Engineer: Which surface does the binder cover on this MarR-type helix-turn-helix protein from Bacillales?

Target: MLNTYIKECLYFTANRLSRVITKMAEDEFAASGLSPTYAYLLMAVYEKEGISQKELGEILHLQPSTVTRLVEKLAVKGLVYNRVEGRMSLIYTTDKGKALEKVIHECWMNLRSRYGAILGHAEGDELSLRLYEVSDQLENKD

Starting binder: NYEFYINNNGRLYPFELDEDDDEDYEFIMRVLRRFLERGTPAEQAQIQAAIDEIRRRRAAARRQ

The two are predicted to dock like this:
Amino acid sequence: MLNTYIKECLYFTANRLSRVITKMAEDEFAASGLSPTYAYLLMAVYEKEGISQKELGEILHLQPSTVTRLVEKLAVKGLVYNRVEGRMSLIYTTDKGKALEKVIHECWMNLRSRYGAILGHAEGDELSLRLYEVSDQLENKD
Amino acid sequence: NYEFYINNNGRLYPFELDEDDDEDYEFIMRVLRRFLERGTPAEQAQIQAAIDEIRRRRAAARRQ
């Protein structure tokens, strides 16, 4: 049954949800001037000034080459800089990058509020945590 | 980099296009097109002008 294929497989349902939530996220984070992708990288740096590129990949669940590219792009925008200590590249915000912290947090809250108003706020938060857990389980089971 | 602002639904949106960043370009264009679809006539004119300017700048940068 086509209805079964559309509704009862994570490939289809998760990819559809991804497209829907990405449009919402882009529209909300646009108020920061940044895509959600760049905004999330800055959010990780705000949590730990001097975070390594390795730590960024682990926290954000990104490949090393992706982290390198994103850090370089944020540096071109003047939002971060790196410092080499031994063999590690440590990432810090600039004054310009730090100045965005408040608006980025507001964008993040507005996104959660937007889908929370549709789904129920508790239900939206529970779904988000469940999706994180499922992703972790599927990545670690081979 | 090209900095500009868009008025949409009573809010001012800052944008800074890195002309060598394809992801930046695509992100900004997707957002502007969605704003264009739902904007007032005045907002649509402003947004279309910004889209046209971004395209001109990207084309000029690519000719280098």

Analyst: It covers a helix end and loop, target Ala30 to Pro36, flanked by acidic Glu26 and Asp27 and basic Arg69, Lys73 and Lys77. Binder Tyr13 and Phe15, on the second strand, and Phe27, on the first helix, meet the central patch. Every structure and outcome here comes from comparing computed models, and none is measured.

Engineer: How does Phe15Leu + Asp24Thr + Phe27Tyr alter recognition?

Analyst: Predicted recognition worsens. Binder Tyr27 adds hydrogen bonds to the target backbone, but Leu15 loses target Ala30, and Thr24 reduces a salt bridge with target Lys77 to a hydrogen bond. The binder shifts, and the starting design remains the current lead.

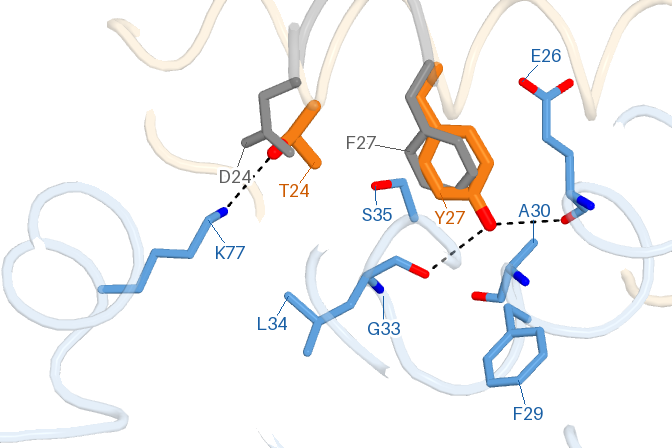
Phe27Tyr and Asp24Thr near target Ala30, Leu34 and Lys77, with old side chains gray, new ones orange and target residues blue. In every panel, a dashed line is a polar contact in that particular model; the discussion ignores those that don't recur across predictions.

Engineer: What does Arg11Tyr + Phe27Met do to binding?

Analyst: It impairs predicted binding. Binder Tyr11 settles on target Ala30 and Ala31 as Tyr13 and Phe15 lose their packing there. Met27 no longer reaches target Glu26, Ser35 or Pro36, perhaps because a flexible chain covers less than a ring.

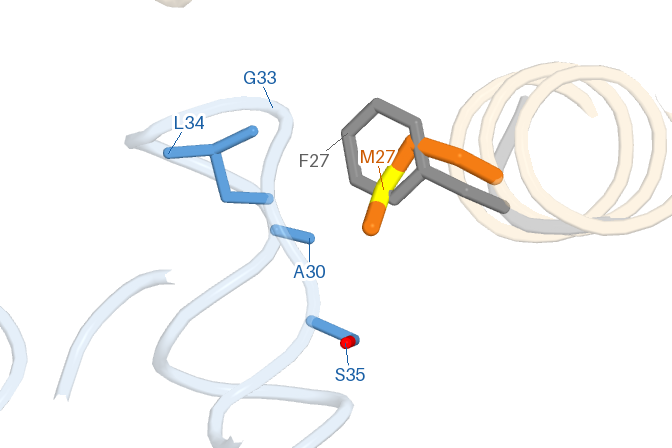
Phe27Met by target Ala30, Gly33, Leu34 and Ser35, with the old binder laid onto the new pose.

Engineer: Does Tyr5Ser + Asp24Glu raise binding?

Analyst: It does in the model, and this becomes the current lead. Binder Glu24, one carbon longer, pairs with target Lys73 as well as Lys77. Binder Asp18 and Asp21 also pair with Lys73, and Arg11 with target Glu28. Better charge pairing is plausible, though Ser5, without steady contact, may contribute.

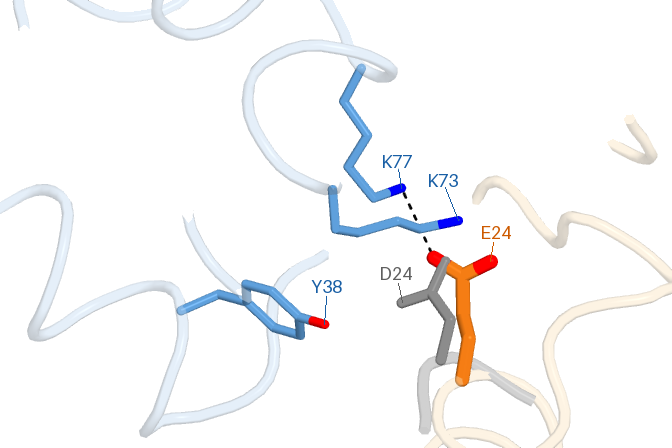
Asp24Glu near target Tyr38, Lys73 and Lys77.

Engineer: Should we expect improvement from Tyr13Glu + Glu16Asp + Glu24Arg + Arg34Lys?

Analyst: No, expect a large decline, with no reliable placement of the binder. Likely costs include losing its Tyr13 ring and turning position 24 positive beside target lysines. Binder Lys34 keeps its charge but may not reproduce arginine's pairing with target Glu26 and Asp27.

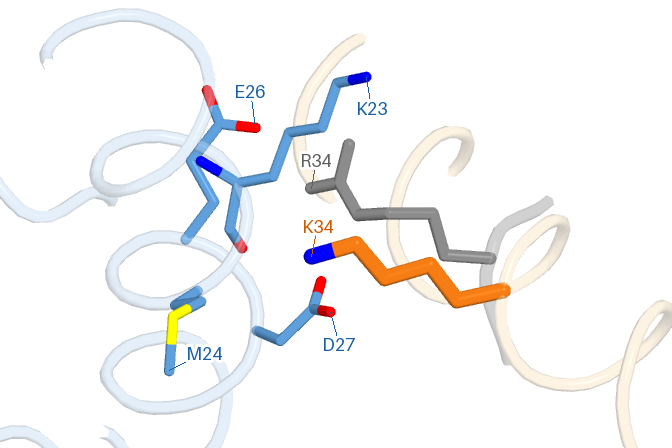
Arg34Lys near target Lys23, Glu26 and Asp27, with the variant laid onto the earlier pose.

Engineer: How does Phe15Leu + Glu23Lys + Arg34Gly + Arg38Tyr affect recognition?

Analyst: Predicted recognition worsens sharply, and the docking is uncertain. The binder gives up the arginines that paired with target Asp27, while its new lysine would presumably repel target Arg69, formerly a salt-bridge partner. Glycine may also loosen the helix.

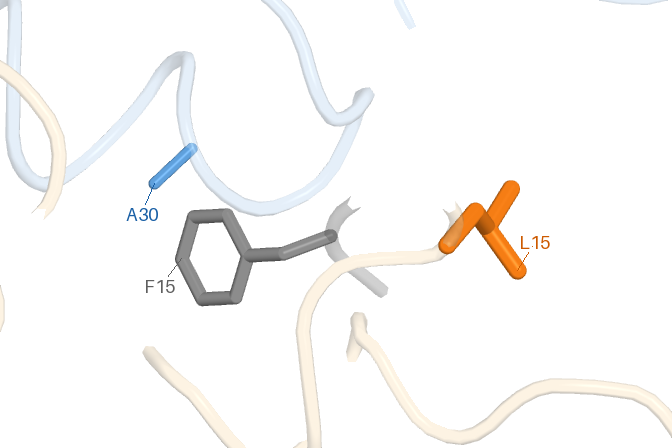
Phe15Leu by target Ala30, with the variant laid onto the earlier pose.

Engineer: Explain what Arg11Trp + Leu12Ile + Asp18Glu + Phe27Leu does.

Analyst: It greatly impairs predicted binding, leaving no dependable arrangement. Binder Trp11 cannot form a salt bridge with target Glu28, and Leu27 offers less surface to the central patch. The milder changes at 12 and 18 cannot be judged separately.

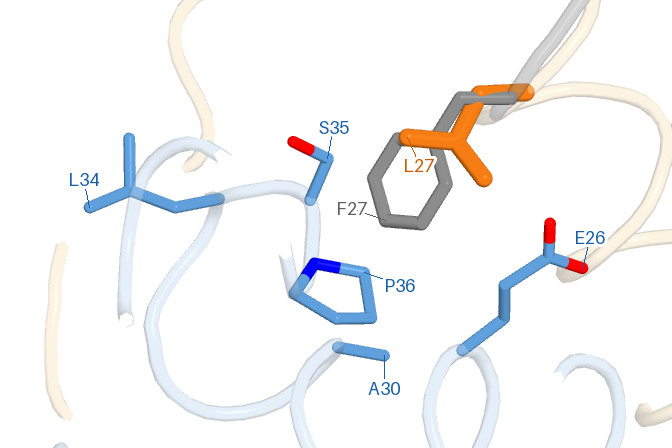
Phe27Leu near target Glu26, Ala30, Leu34, Ser35 and Pro36.

Engineer: Is binding raised by Phe15Tyr + Asp21Glu + Arg30Ala + Arg34His?

Analyst: No, predicted binding falls steeply, and the binder's position is unresolved. Its Arg30 and Arg34 both paired with target Glu26. Alanine and a mostly neutral histidine would probably leave that acid unpartnered.

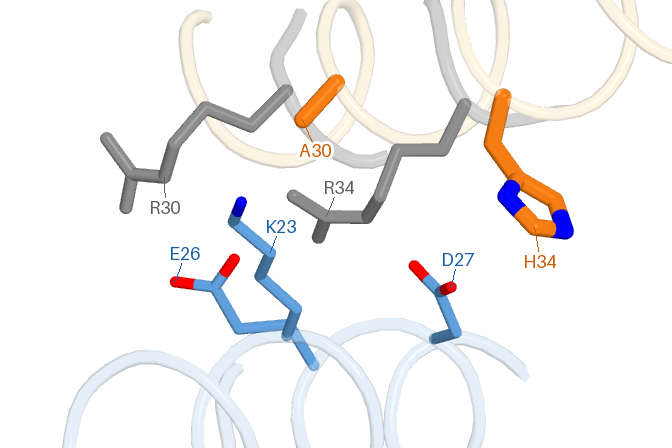
Arg34His and Arg30Ala near target Lys23, Glu26 and Asp27, with the variant laid onto the earlier pose.

Engineer: Would Tyr2Phe + Asn9Gln + Tyr25Phe improve the binder?

Analyst: No, expect no meaningful change. These conservative swaps, in the binder's first strand, a loop and the first helix, have no steady target contact before or after. The current lead stays.

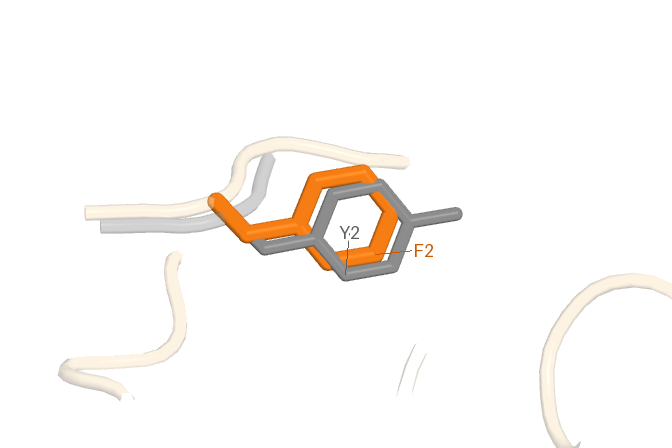
Tyr2Phe, with no target residue close enough to draw.

Engineer: What happens to recognition with Glu23Leu + Glu24Leu + Phe27Leu?

Analyst: It is predicted to worsen greatly, with no trustworthy pose. The binder's helix loses the acids that met target Arg69, Lys73 and Lys77, along with its central ring. Leucine seems a poor partner for that charged flank.

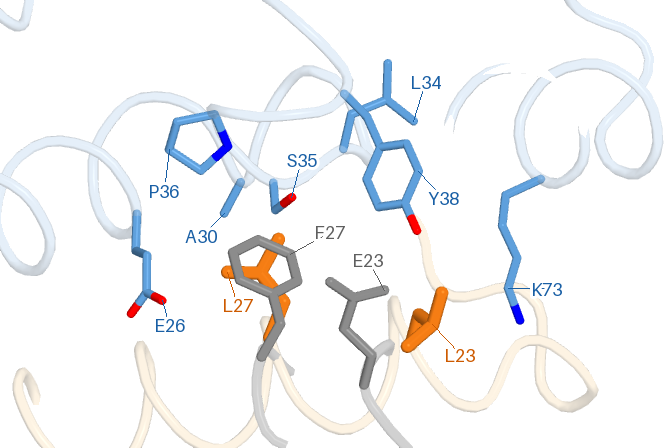
Phe27Leu and Glu23Leu near target Ala30, Pro36, Tyr38 and Lys73.

Engineer: What does Glu3Arg + Asp18Glu + Ala45Arg + Arg62Leu do to binding?

Analyst: It enhances predicted binding, giving a new current lead. In the binder's loop, Glu18 trades a salt bridge with target Lys73 for packing against Val76 and Lys77. Binder Asp20 forms a backbone hydrogen bond with Lys73, Asp21 hydrogen-bonds to target Tyr38, and Phe15 reaches target Gly33.

A better-seated loop may outweigh the loss of Lys73's salt bridges and binder Arg3's proximity to positive target Lys96. Positions 45 and 62, in the second helix, make no steady contact, and no mutation can be credited alone.

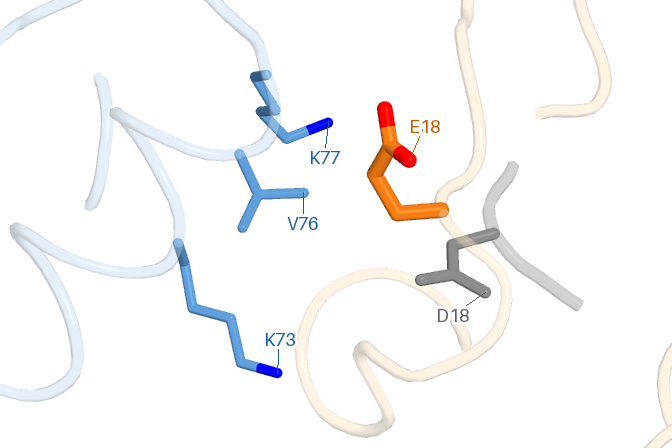
Asp18Glu beside target Lys73, Val76 and Lys77.

Engineer: Does Arg11Phe + Phe15Glu + Asp20Leu + Phe35Ile raise binding?

Analyst: It doesn't; predicted binding drops heavily, without a convincing docked structure. The binder loses the charge facing target Glu28 and the ring against Asp27. Its Glu15 would also put a charge over target Ala30 and Gly33, which offer no countercharge.

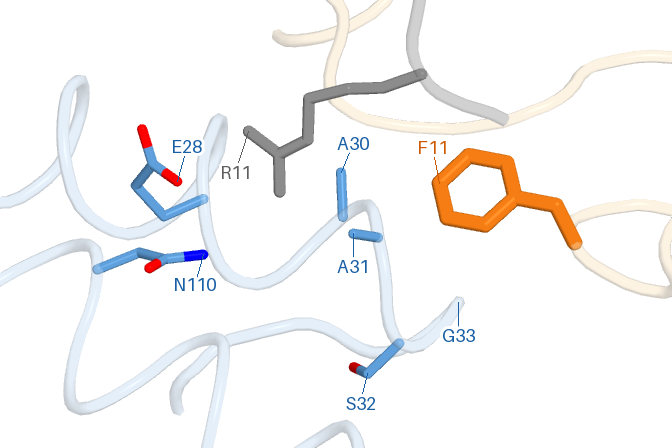
Arg11Phe near target Glu28, Ala31 and Asn110, with the variant laid onto the earlier pose.

Engineer: If we introduced Asn9Gln + Glu18Asp + Glu24Asp + Phe27Trp, should we expect improvement?

Analyst: No, expect a decline. Binder Asp24 still pairs with target Lys77, but the shorter Asp18 only grazes Val76. Binder Trp27 gains target Gly33 while losing Ala30 and Pro36, so a bigger ring need not fit better.

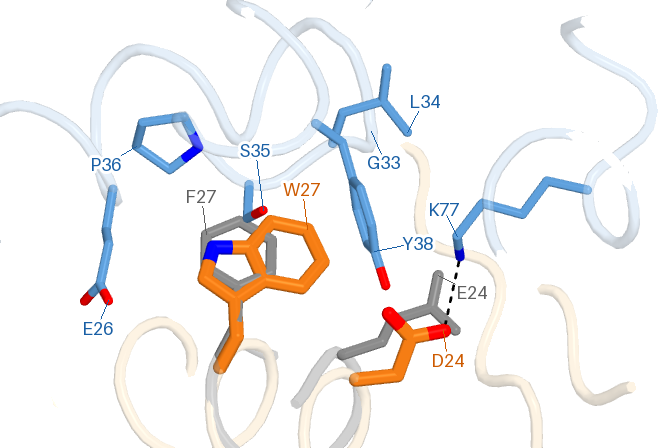
Phe27Trp and Glu24Asp near target Gly33, Leu34, Pro36 and Lys77.

Engineer: How does Phe15Asp + Arg30Leu alter recognition?

Analyst: Predicted recognition worsens severely, and the model cannot place the binder with confidence. Both swaps look mismatched: an acid replaces the ring over target Ala30 and Gly33, and a hydrocarbon replaces the charge paired with target Glu26.

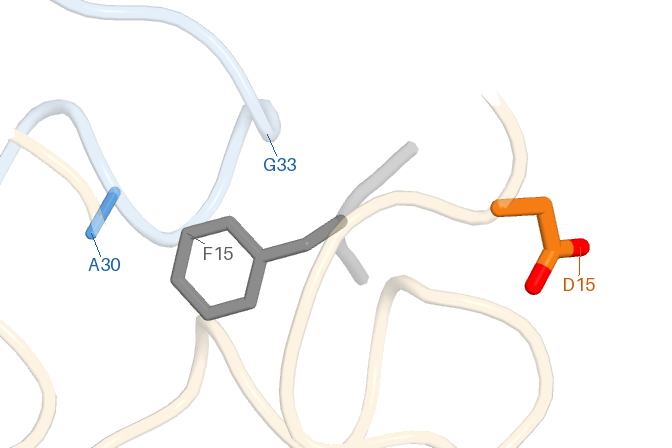
Phe15Asp by target Ala30 and Gly33, with the variant laid onto the earlier pose.

Engineer: Explain the effect of Tyr13Phe + Pro14Glu + Phe15Ala.

Analyst: It strongly impairs predicted binding. Binder positions 13 and 14 both lose their packing on target Ala31, while Ala15 retains only target Gly33. Binder Phe27 also leaves target Ala30, suggesting that the strand helps seat the helix.

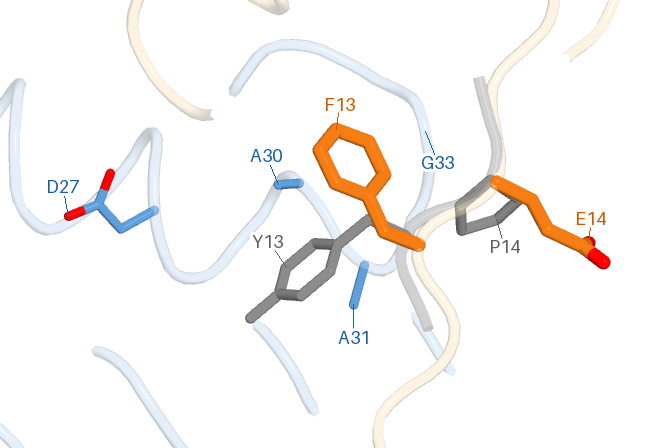
Tyr13Phe and Pro14Glu near target Asp27, Ala30, Ala31 and Gly33.

Engineer: Say whether Asn1Gly + Asn8Phe + Glu26Asp raises binding.

Analyst: It does, by prediction, and becomes the current lead. These positions, at the binder's terminus, first strand and first helix, have no steady target contact before or after, so the contacts do not explain the gain.

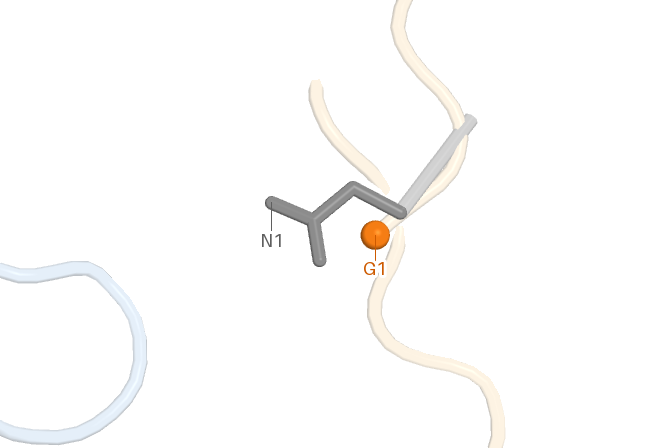
Asn1Gly, with no target residue near enough to draw.

Engineer: Should we expect improvement from Arg3Lys + Tyr13Asp + Glu24Gln?

Analyst: No, expect a large decline. Binder Lys3 no longer sits by target Lys96, and Gln24 exchanges its Lys77 salt bridge for hydrogen bonds to the backbone of target Gly33 and Ser35. But binder Asp13 hardly reaches target Ala31, and salt bridges to target Glu28 and Arg69 vanish. The new contacts apparently cannot compensate.

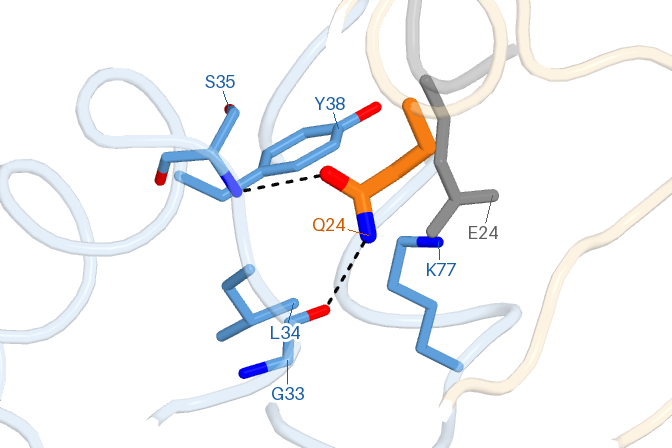
Glu24Gln near target Gly33, Ser35, Tyr38 and Lys77.

Engineer: Which design comes out best overall?

Analyst: The one combining Tyr5Ser + Asp24Glu, Glu3Arg + Asp18Glu + Ala45Arg + Arg62Leu, and Asn1Gly + Asn8Phe + Glu26Asp. It is predicted to bind far better than the start, with a confidently modelled interface.

Final binder: GYRFSINFNGRLYPFELEEDDDEEYDFIMRVLRRFLERGTPAEQRQIQAAIDEIRRRRAAALRQ

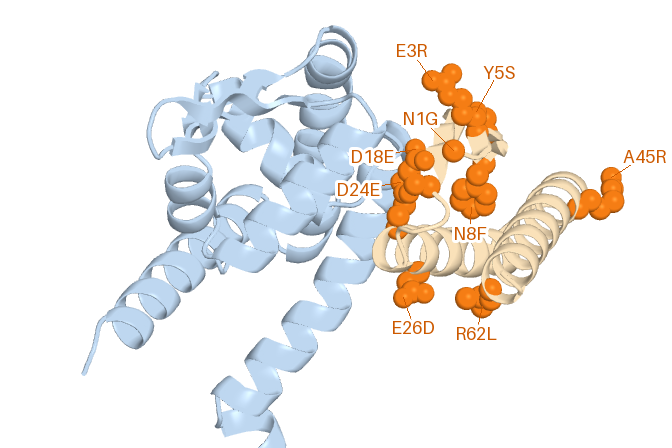
The final complex, with the target pale blue, the binder pale orange and side chains that differ from the start as orange spheres.

Engineer: What does this target want from a binder?

Analyst: The predictions favor an aromatic center with matched charges on either side, though every round changes several residues, so individual preferences are inferences. Binder Tyr13, Phe15 and Phe27, helped by Val31, cover the patch around target Ala30, where small side chains let rings lie close.

On the acidic flank, they favor binder arginines at 11, 30, 34 and 38, facing target Glu26, Asp27 and Glu28. On the basic flank, they favor binder glutamates at 16, 23 and 24, facing target Lys96, Arg69 and Lys77 respectively, with loop residues Glu18, Asp20 and Asp21 against target Val76, Lys73 and Tyr38.

They disfavor acids at binder positions 13 and 15, replacing Phe27, and neutralizing or reversing the paired charges.